Q: A cysteine, set in a loop between an alanine and a glycine, marks this site on a CENP-V/GFA domain-containing protein from Alphaproteobacteria.

The target sequence is: MTEMRIRQGGCACGQLTFTARGEPKRVGLCHCMTCRKISGSPFSAFVIFAADQVTISGEFRGWSATPAVEDCFCPVCGSQVFDRDCDSEIEIRLGAFDEPNLFTPTYEAWAKRREHWLRTPDLESFAENRSAES

The starting 72-residue minibinder is: GVVRVITAHGEAPAENLTPAQRAAVREHLRVNIQKPQRLIREAGEDSDRPFHEARLAGLRRLAERLGIDPGV

A model of the two together, with the target as the first chain:
């Protein structure tokens, strides 16, 4: 029986925090324009959990470019920490975890917007949104 | 703004936490506080020390706003 892993993180100032229990559903990159603008980076790296795997507490505000996803950030320090959708998943920004090297992305979405200098040779590459896999 | 909690038992503002949500948040805070405490002890004069100190301070302010004693 595999022991349940506990990983944690939050915003830069510490007031918005999370604990993620168990293994994620998937880990990926997204190069879409929304991810670029929100993060201030040419891509976002993220880790997706079922909502019941994650405990979050703190003050946060959300912003939605579309009704499908709410991007949640710390209003004190500006950190983008998690996104949530209506399908009971929580997406955590990989950089919000308290340690590096906890997860390895396996795919990238919106590769058509990837910066030409950025190399991602081992990732399954989708030109736009990821196709669902079981 | 309002401090909010999201757990397996649902989302609620800090003033409306059920006992189950309160217990989940207390454990969450305890775990999150212990790590920067350890990293501060180990860092010495490491350039990351101010980051760990800021994380710890923010977590303690959050615990105060929630009215929860994490026990650490």
């Amino acid at each position: 029986m595999t022991e349940m892993r506990i990983r944690q993180g939050g915003c830069a100032c510490g007031q918005l925090t999370f604990t993620a229990r168990g293994e994620p559903k998937r880990v990926g990159l997204c190069h879409c324009m929304t991810c670029r603008k929100i993060s201030g980076s040419p891509f976002s790296a993220f880790v997706i959990f079922a909502a019941d795997q994650v405990t979050i507490s703190g003050e946060f505000r959300g912003w939605s470019a579309t009704p499908a996803v709410e991007d949640c950030f710390c209003p004190v320090c500006g950190s983008q920490v998690f996104d949530r959708d209506c399908d009971s998943e929580i997406e955590i920004r990989l950089g919000a975890f308290d340690e590096p090297n906890l997860f390895t992305p396996t795919y990238e979405a919106w590769a058509k917007r990837r910066e030409h200098w950025l190399r991602t040779p081992d990732l399954e590459s989708f030109a736009e949104n990821r196709s669902a896999e079981s | 703004g309002v401090v909010r909690v999201i757990t397996a038992h649902g989302e609620a503002p800090a003033e409306n936490l059920t006992p189950a949500q309160r217990a989940a948040v207390r454990e969450h805070l305890r775990v999150n506080i212990q790590k920067p405490q350890r990293l501060i002890r180990e860092a010495g004069e490491d350039s990351d020390r101010p980051f760990h100190e800021a994380r710890l301070a923010g977590l303690r302010r959050l615990a105060e706003r929630l009215g929860i004693d994490p026990g650490v």

What kind of evidence is there on how they fit together?

A: All the structures and binding outcomes here are computed, and none is measured.

Q: What does mutating valine 5 to tryptophan do in the binder's strand?

A: Predicted binding is reduced, so the start remains the current lead. Neither version docks reliably, leaving no contacts to explain the difference.

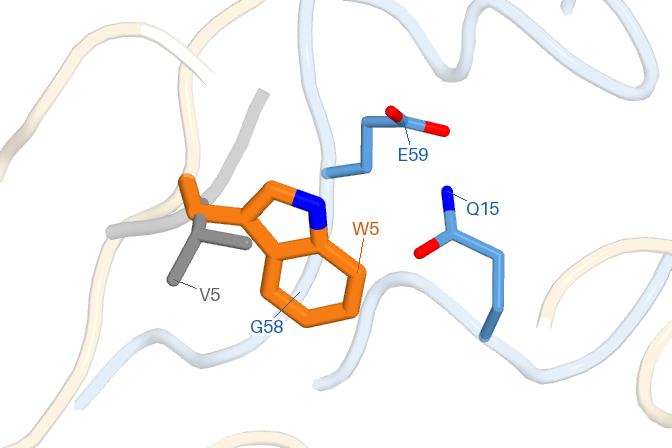
Valine 5 to tryptophan, with the old binder laid onto the new pose, the old side chain gray, the new one orange, and target Gln15, Gly58 and Glu59 blue. The close-ups each come from a single predicted structure, whose polar contacts are dashed; the description keeps to bonds found in a majority of the models.

Q: And its neighbour, isoleucine 6 to asparagine?

A: This also reduces predicted binding. A hydrophobic, strand-favoring residue becomes polar, which may matter, but both poses are too uncertain to say.

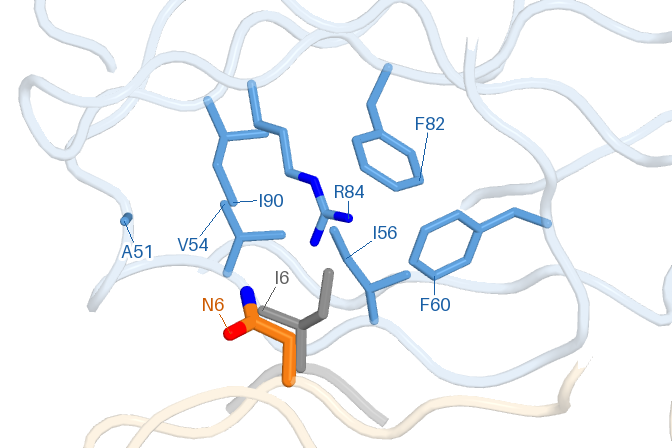
Isoleucine 6 to asparagine, with target Ile56, Phe60, Phe82 and Arg84.

Q: What about alanine 24 to glutamate, in the first helix?

A: Predicted binding is improved, and this design becomes the current lead. The binder now has a defined pose, in which Glu24 forms a salt bridge with target Arg21 and both touches and hydrogen-bonds to target Thr55. The carboxylate probably helps anchor the helix.

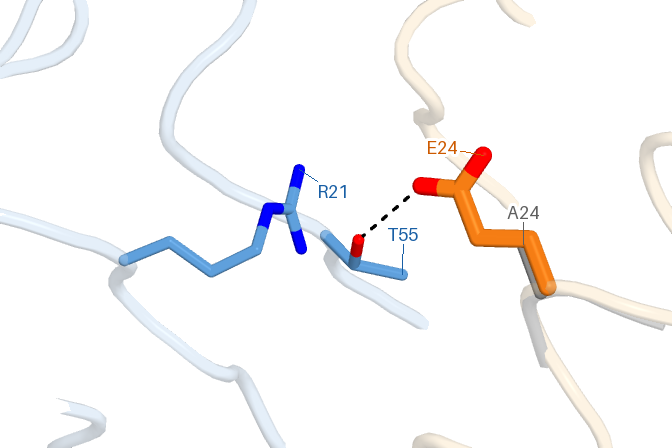
Alanine 24 to glutamate, with target Arg21 and Thr55.

Q: How does threonine 7 to tyrosine fare, just past the strand?

A: Predicted binding is sharply reduced. Thr7 only grazes target Val54 and Thr55, and with tyrosine the pose becomes uncertain. There may be no room for a ring.

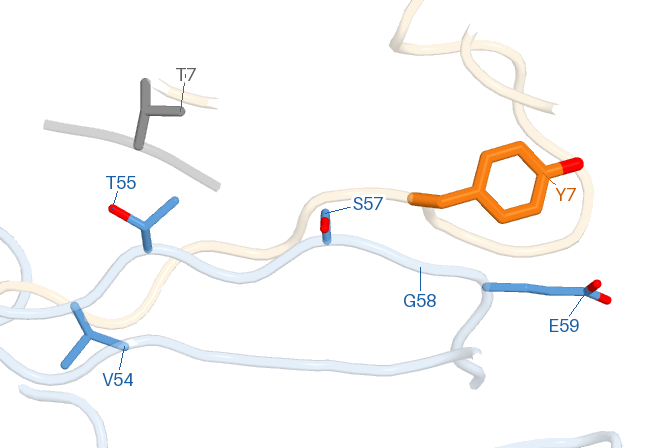
Threonine 7 to tyrosine, laid onto the earlier design's pose, with target Val54 and Thr55.

Q: What happens with glutamate 24 to aspartate?

A: It reduces predicted binding, and no dependable pose remains. Aspartate keeps the charge but is one carbon shorter, suggesting that reaching target Arg21 and Thr55 takes glutamate's length.

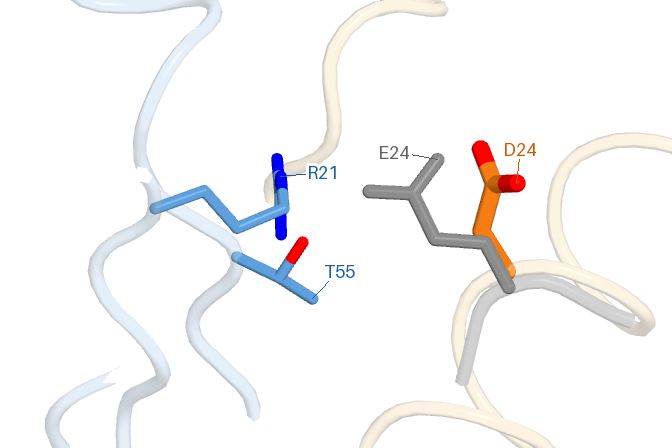
Glutamate 24 to aspartate, with target Arg21 and Thr55.

Q: And valine 3 to isoleucine, near the binder's amino terminus?

A: Predicted binding is reduced. Either side chain rests against target Gly58, and binder Ala8 gains a contact with target Asp52, so the contacts don't explain the decline.

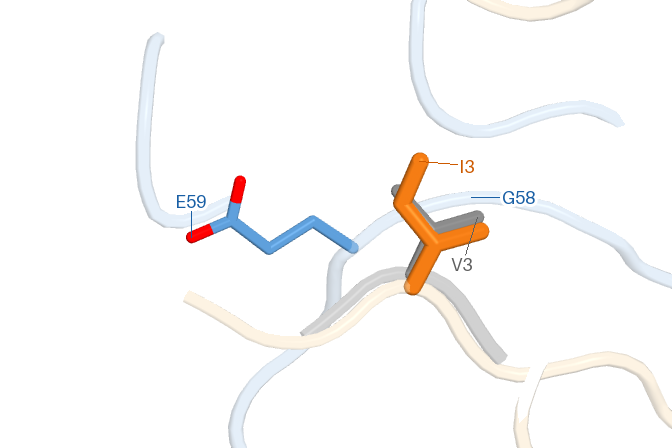
Valine 3 to isoleucine, with target Gly58 and Glu59.

Q: What does lysine 35 to asparagine do in the first helix?

A: It improves predicted binding and joins Glu24 in the current lead. Lys35 lies against target Gln8 and pairs with target Glu99. Asn35 stays against Gln8 and hydrogen-bonds to it and to target Asp98, while binder Arg38 takes over the salt bridge. These gains apparently outweigh a lost backbone hydrogen bond between binder Asn32 and Gln8.

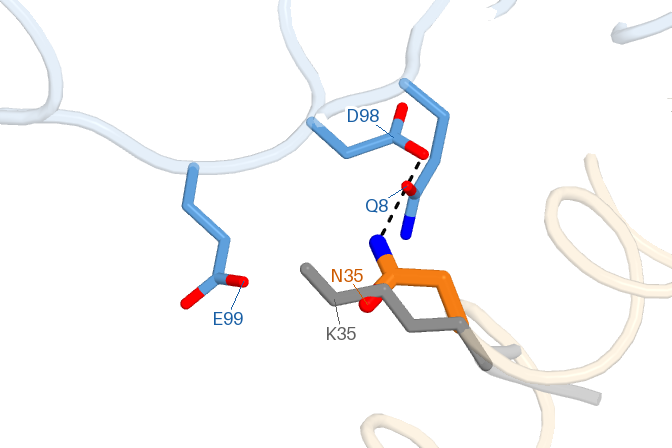
Lysine 35 to asparagine, with target Gln8, Asp98 and Glu99.

Q: In the binder's second helix, what about glycine 58 to asparagine?

A: Predicted binding is essentially unchanged, and the current lead stays. The glycine skims the target loop from Cys13 to Gln15. Asparagine hydrogen-bonds to that loop's backbone at Cys13 and touches its Gly14, and binder Phe51 meets target Ala12, yet these additions bring no clear benefit.

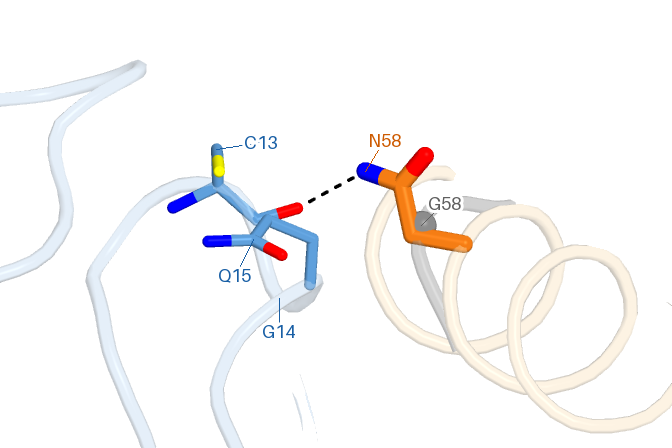
Binder glycine 58 to asparagine, with target Cys13, Gly14 and Gln15.

Q: Suppose a design combines arginine 4 to threonine, alanine 54 to tryptophan and arginine 61 to phenylalanine?

A: Predicted binding is greatly reduced, with no reliable pose. In the current lead, Arg4 pairs backbone to backbone with target Gly58, lies against target Phe60 and bonds to its backbone. The other two, in the second helix, only brush target Cys13. Disturbed strand contacts or crowding by the rings could be responsible, but no mutation is isolated.

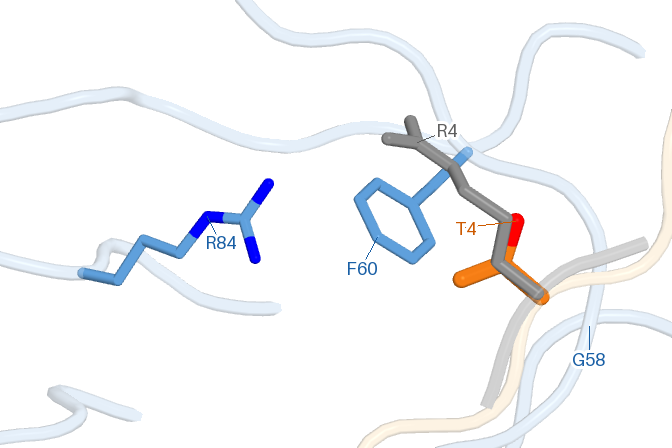
Arginine 4 to threonine, with target Gly58, Phe60 and Arg84.

Q: What about glutamate 11 to tyrosine, asparagine 32 to serine and leucine 66 to arginine?

A: Together they strongly reduce predicted binding and leave the docking uncertain. Glu11, in a loop, otherwise forms a salt bridge with target Arg84. Asn32 hydrogen-bonds to target Thr17, Thr19 and the Phe18 backbone, while Leu66 hardly reaches target Ser57. Losing those polar bonds is a plausible cause, though the blame can't be divided.

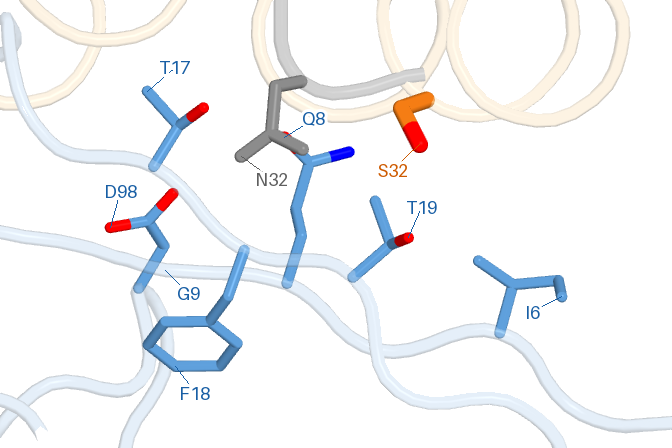
Asparagine 32 to serine, with target Gln8, Thr17, Phe18 and Thr19.

Q: And threonine 7 to isoleucine, asparagine 32 to threonine and arginine 65 to valine?

A: Again predicted binding is greatly reduced, without a settled pose. The design removes Asn32's amide and Arg65's salt bridge to target Glu59, and adds bulk beside target Val54 and Thr55. Any of these could contribute.

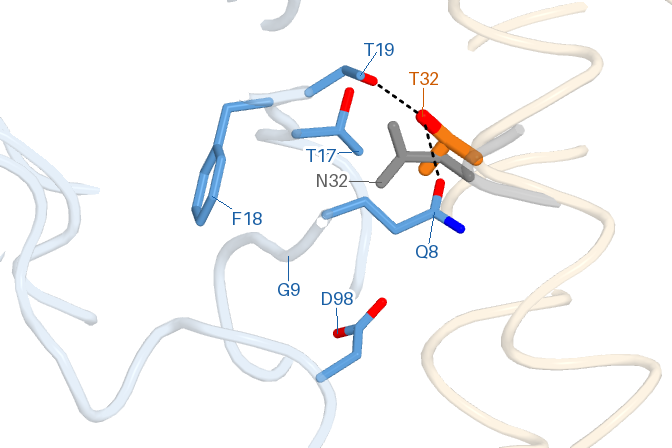
Asparagine 32 to threonine, with target Gln8, Thr17, Phe18 and Thr19.

Q: How does asparagine 35 to tyrosine compare?

A: Predicted binding is improved, making this the current lead. Tyrosine trades asparagine's hydrogen bonds for packing across target Gln8, Asp98 and Glu99. Binder His28 and Val31 gain contacts with target Ile56 and Thr19 respectively, although binder Asn32 loses its bond to Thr19. The broader packing may account for the gain.

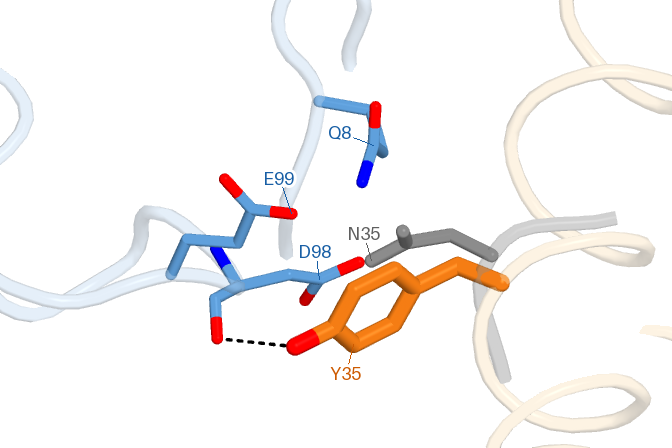
Asparagine 35 to tyrosine, with target Gln8, Asp98 and Glu99.

Q: What follows from leucine 59 to valine, in the second helix?

A: Reduced predicted binding. Leucine touches target Thr17, whereas the shorter valine meets target Gly14. Binder His28 replaces binder Asn32 as a hydrogen-bond partner of Thr17 and leaves target Ile56, so the cost may lie in this rearrangement.

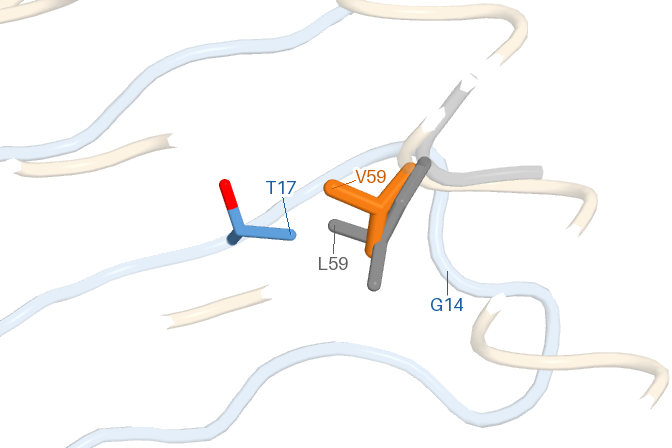
Leucine 59 to valine, with target Gly14 and Thr17.

Q: And changing glutamate 24 to alanine, the starting residue?

A: Predicted binding is reduced. Alanine holds neither Arg21 nor Thr55 on the target, and binder His28 loses target Ile56. Together with the aspartate result, this suggests that both charge and reach matter.

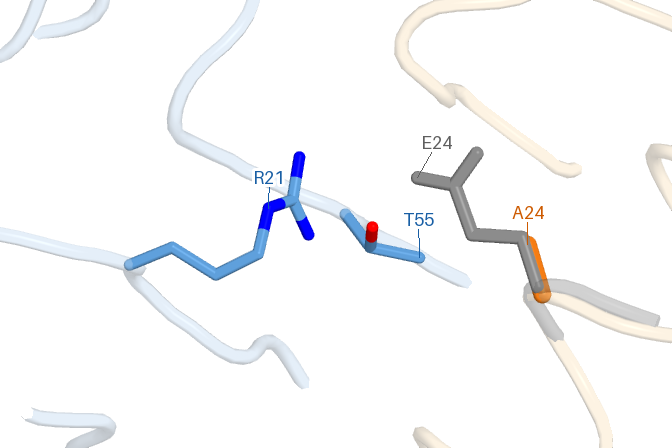
Glutamate 24 to alanine, with target Arg21 and Thr55.

Q: One helical turn along, what does histidine 28 to tyrosine do?

A: It reduces predicted binding severely. His28 nestles among target Thr17, Phe18, Thr19, Thr55 and Ile56, hydrogen-bonding to target Thr19 and Ser57. Tyrosine gives no trustworthy pose, probably because its larger ring neither fits nor reproduces those bonds.

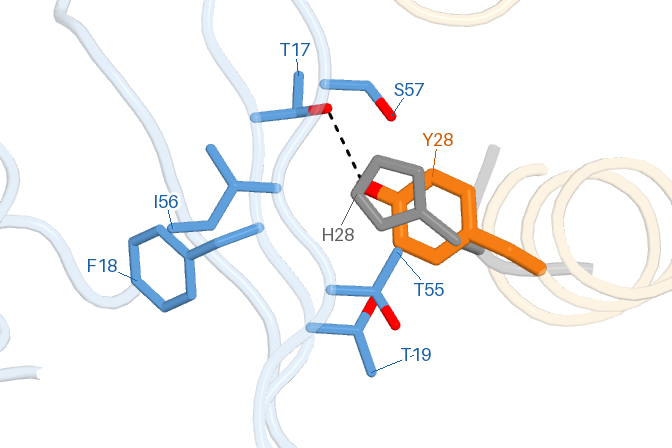
Histidine 28 to tyrosine, with target Thr17, Phe18, Thr19, Thr55, Ile56 and Ser57.

Q: What about tyrosine 35 to asparagine, glycine 58 to asparagine and leucine 59 to valine together?

A: Predicted binding is improved, and all three enter the current lead. Asn35 regains its hydrogen bonds to target Gln8 and Asp98. Asn58 bonds to the target's Cys13 backbone and lies against its Gly14 and Gln15, while Val59 only skims target Gly14 and Thr17.

Elsewhere, binder Ile6 meets target Arg84, binder Leu39 meets target Glu99, and binder Asn32 recovers its bond to target Thr19. Binder Gly1, His28 and Asn32 each give up a contact, with target Glu59, Ile56 and Thr17 respectively. None of the three residues is favored in the earlier single comparisons, so their effects appear interdependent. Perhaps the smaller valine lets Asn58 settle against the loop.

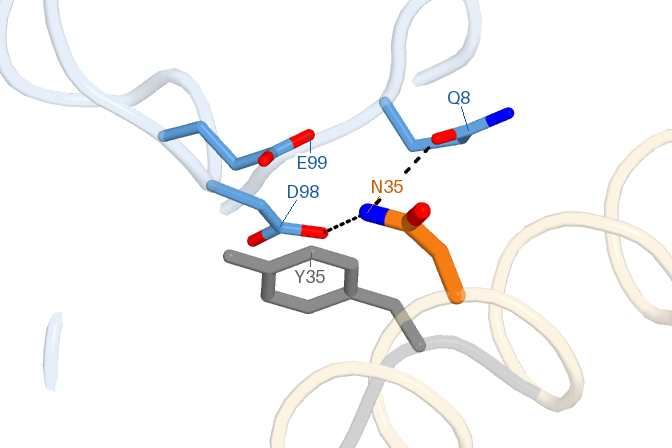
Tyrosine 35 to asparagine, with target Gln8, Asp98 and Glu99.

Q: How does arginine 55 to asparagine fare in the second helix?

A: Predicted binding is greatly reduced. Arg55 forms a salt bridge with target Asp98 and hydrogen-bonds to target Thr17 and the Gly9 backbone. Short, neutral asparagine merely brushes Asp98 and the cysteine loop, and a new contact between binder Phe51 and target Ala12 apparently cannot compensate.

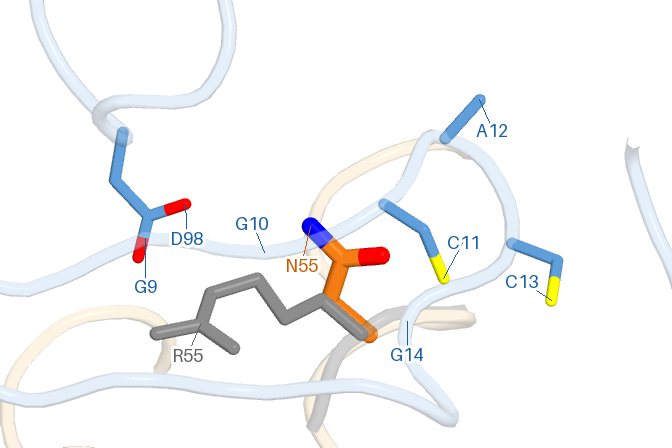
Arginine 55 to asparagine, with target Gly9 through Gly14 and Asp98.

Q: And valine 31 to aspartate, in the first helix?

A: That leaves predicted binding about unchanged, so valine stays. Valine touches target Gln8 and Thr19, and aspartate only Gln8. Target Thr17 switches its hydrogen bond from binder Asn32 to His28, and binder Arg55 shifts its backbone bond from target Gly9 to Cys11. These exchanges may roughly cancel.

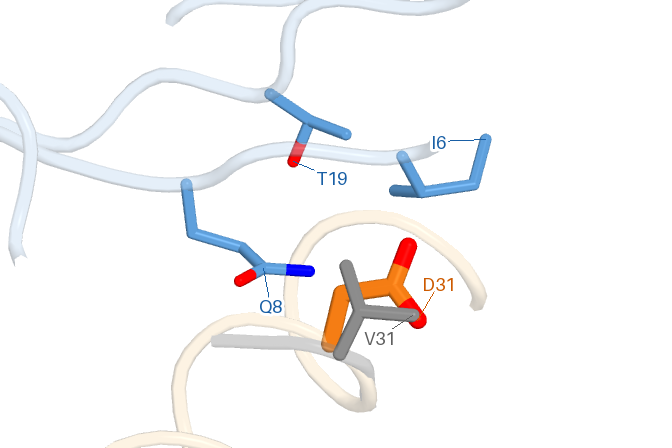
Valine 31 to aspartate, with target Ile6, Gln8 and Thr19.

Q: What about valine 31 to histidine?

A: Predicted binding is again practically unchanged, and the current lead stands. Histidine keeps both of valine's contacts and adds target Ile6, without evident benefit. This position seems tolerant of varied chemistry.

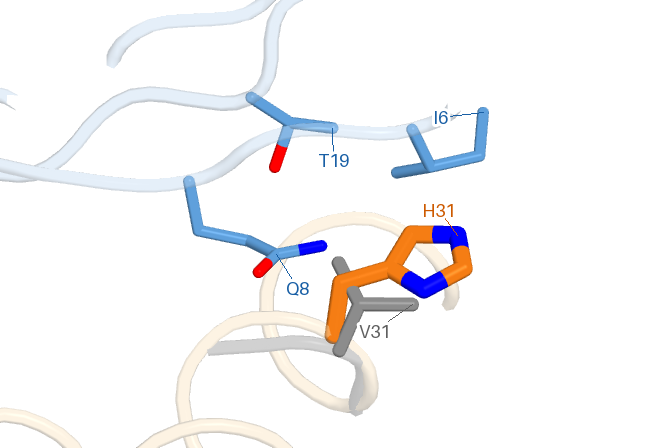
Valine 31 to histidine, with target Ile6, Gln8 and Thr19.

Q: Which design comes out best overall?

A: The one that differs from the start by alanine 24 to glutamate, lysine 35 to asparagine, glycine 58 to asparagine and leucine 59 to valine. Its predicted binding is greatly improved over the start, and its interface is modelled with confidence.

Its sequence is: GVVRVITAHGEAPAENLTPAQRAEVREHLRVNIQNPQRLIREAGEDSDRPFHEARLANVRRLAERLGIDPGV

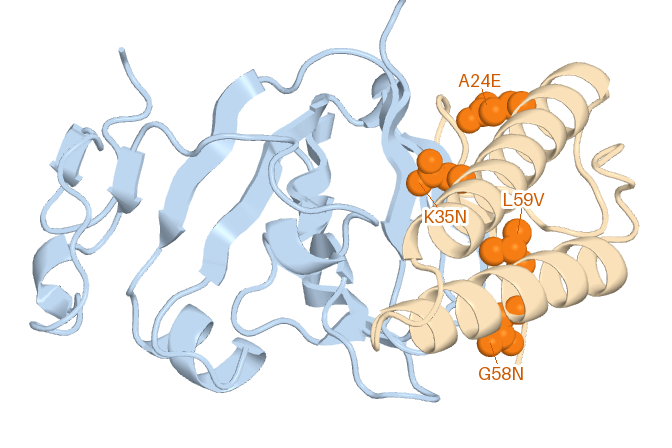
The whole final complex, with the target pale blue, the binder pale orange and side chains that differ from the start as orange spheres.

Q: So what does this target want from a binder?

A: On the binder's first helix, the predictions favor a long acidic side chain at 24 for target Arg21, and a compact, hydrogen-bonding histidine at 28. Asparagine or tyrosine does better than lysine at 35, while 31 is permissive. On the second helix they favor arginine at 55, reaching target Asp98, and Asn58 with Val59 as a pair alongside Asn35.

The modelled interface also rests on backbone pairing by binder Arg4 and Ile6, the latter's hydrophobic packing against target Ile56, Phe60 and Phe82, hydrogen bonds from binder Asn32, and salt bridges from binder Glu11 and Arg65. Their individual contributions are less certain.

The predictions argue against shortening binder residues 24 or 55, putting tyrosine at 7 or 28, or judging a mutation by added contacts alone.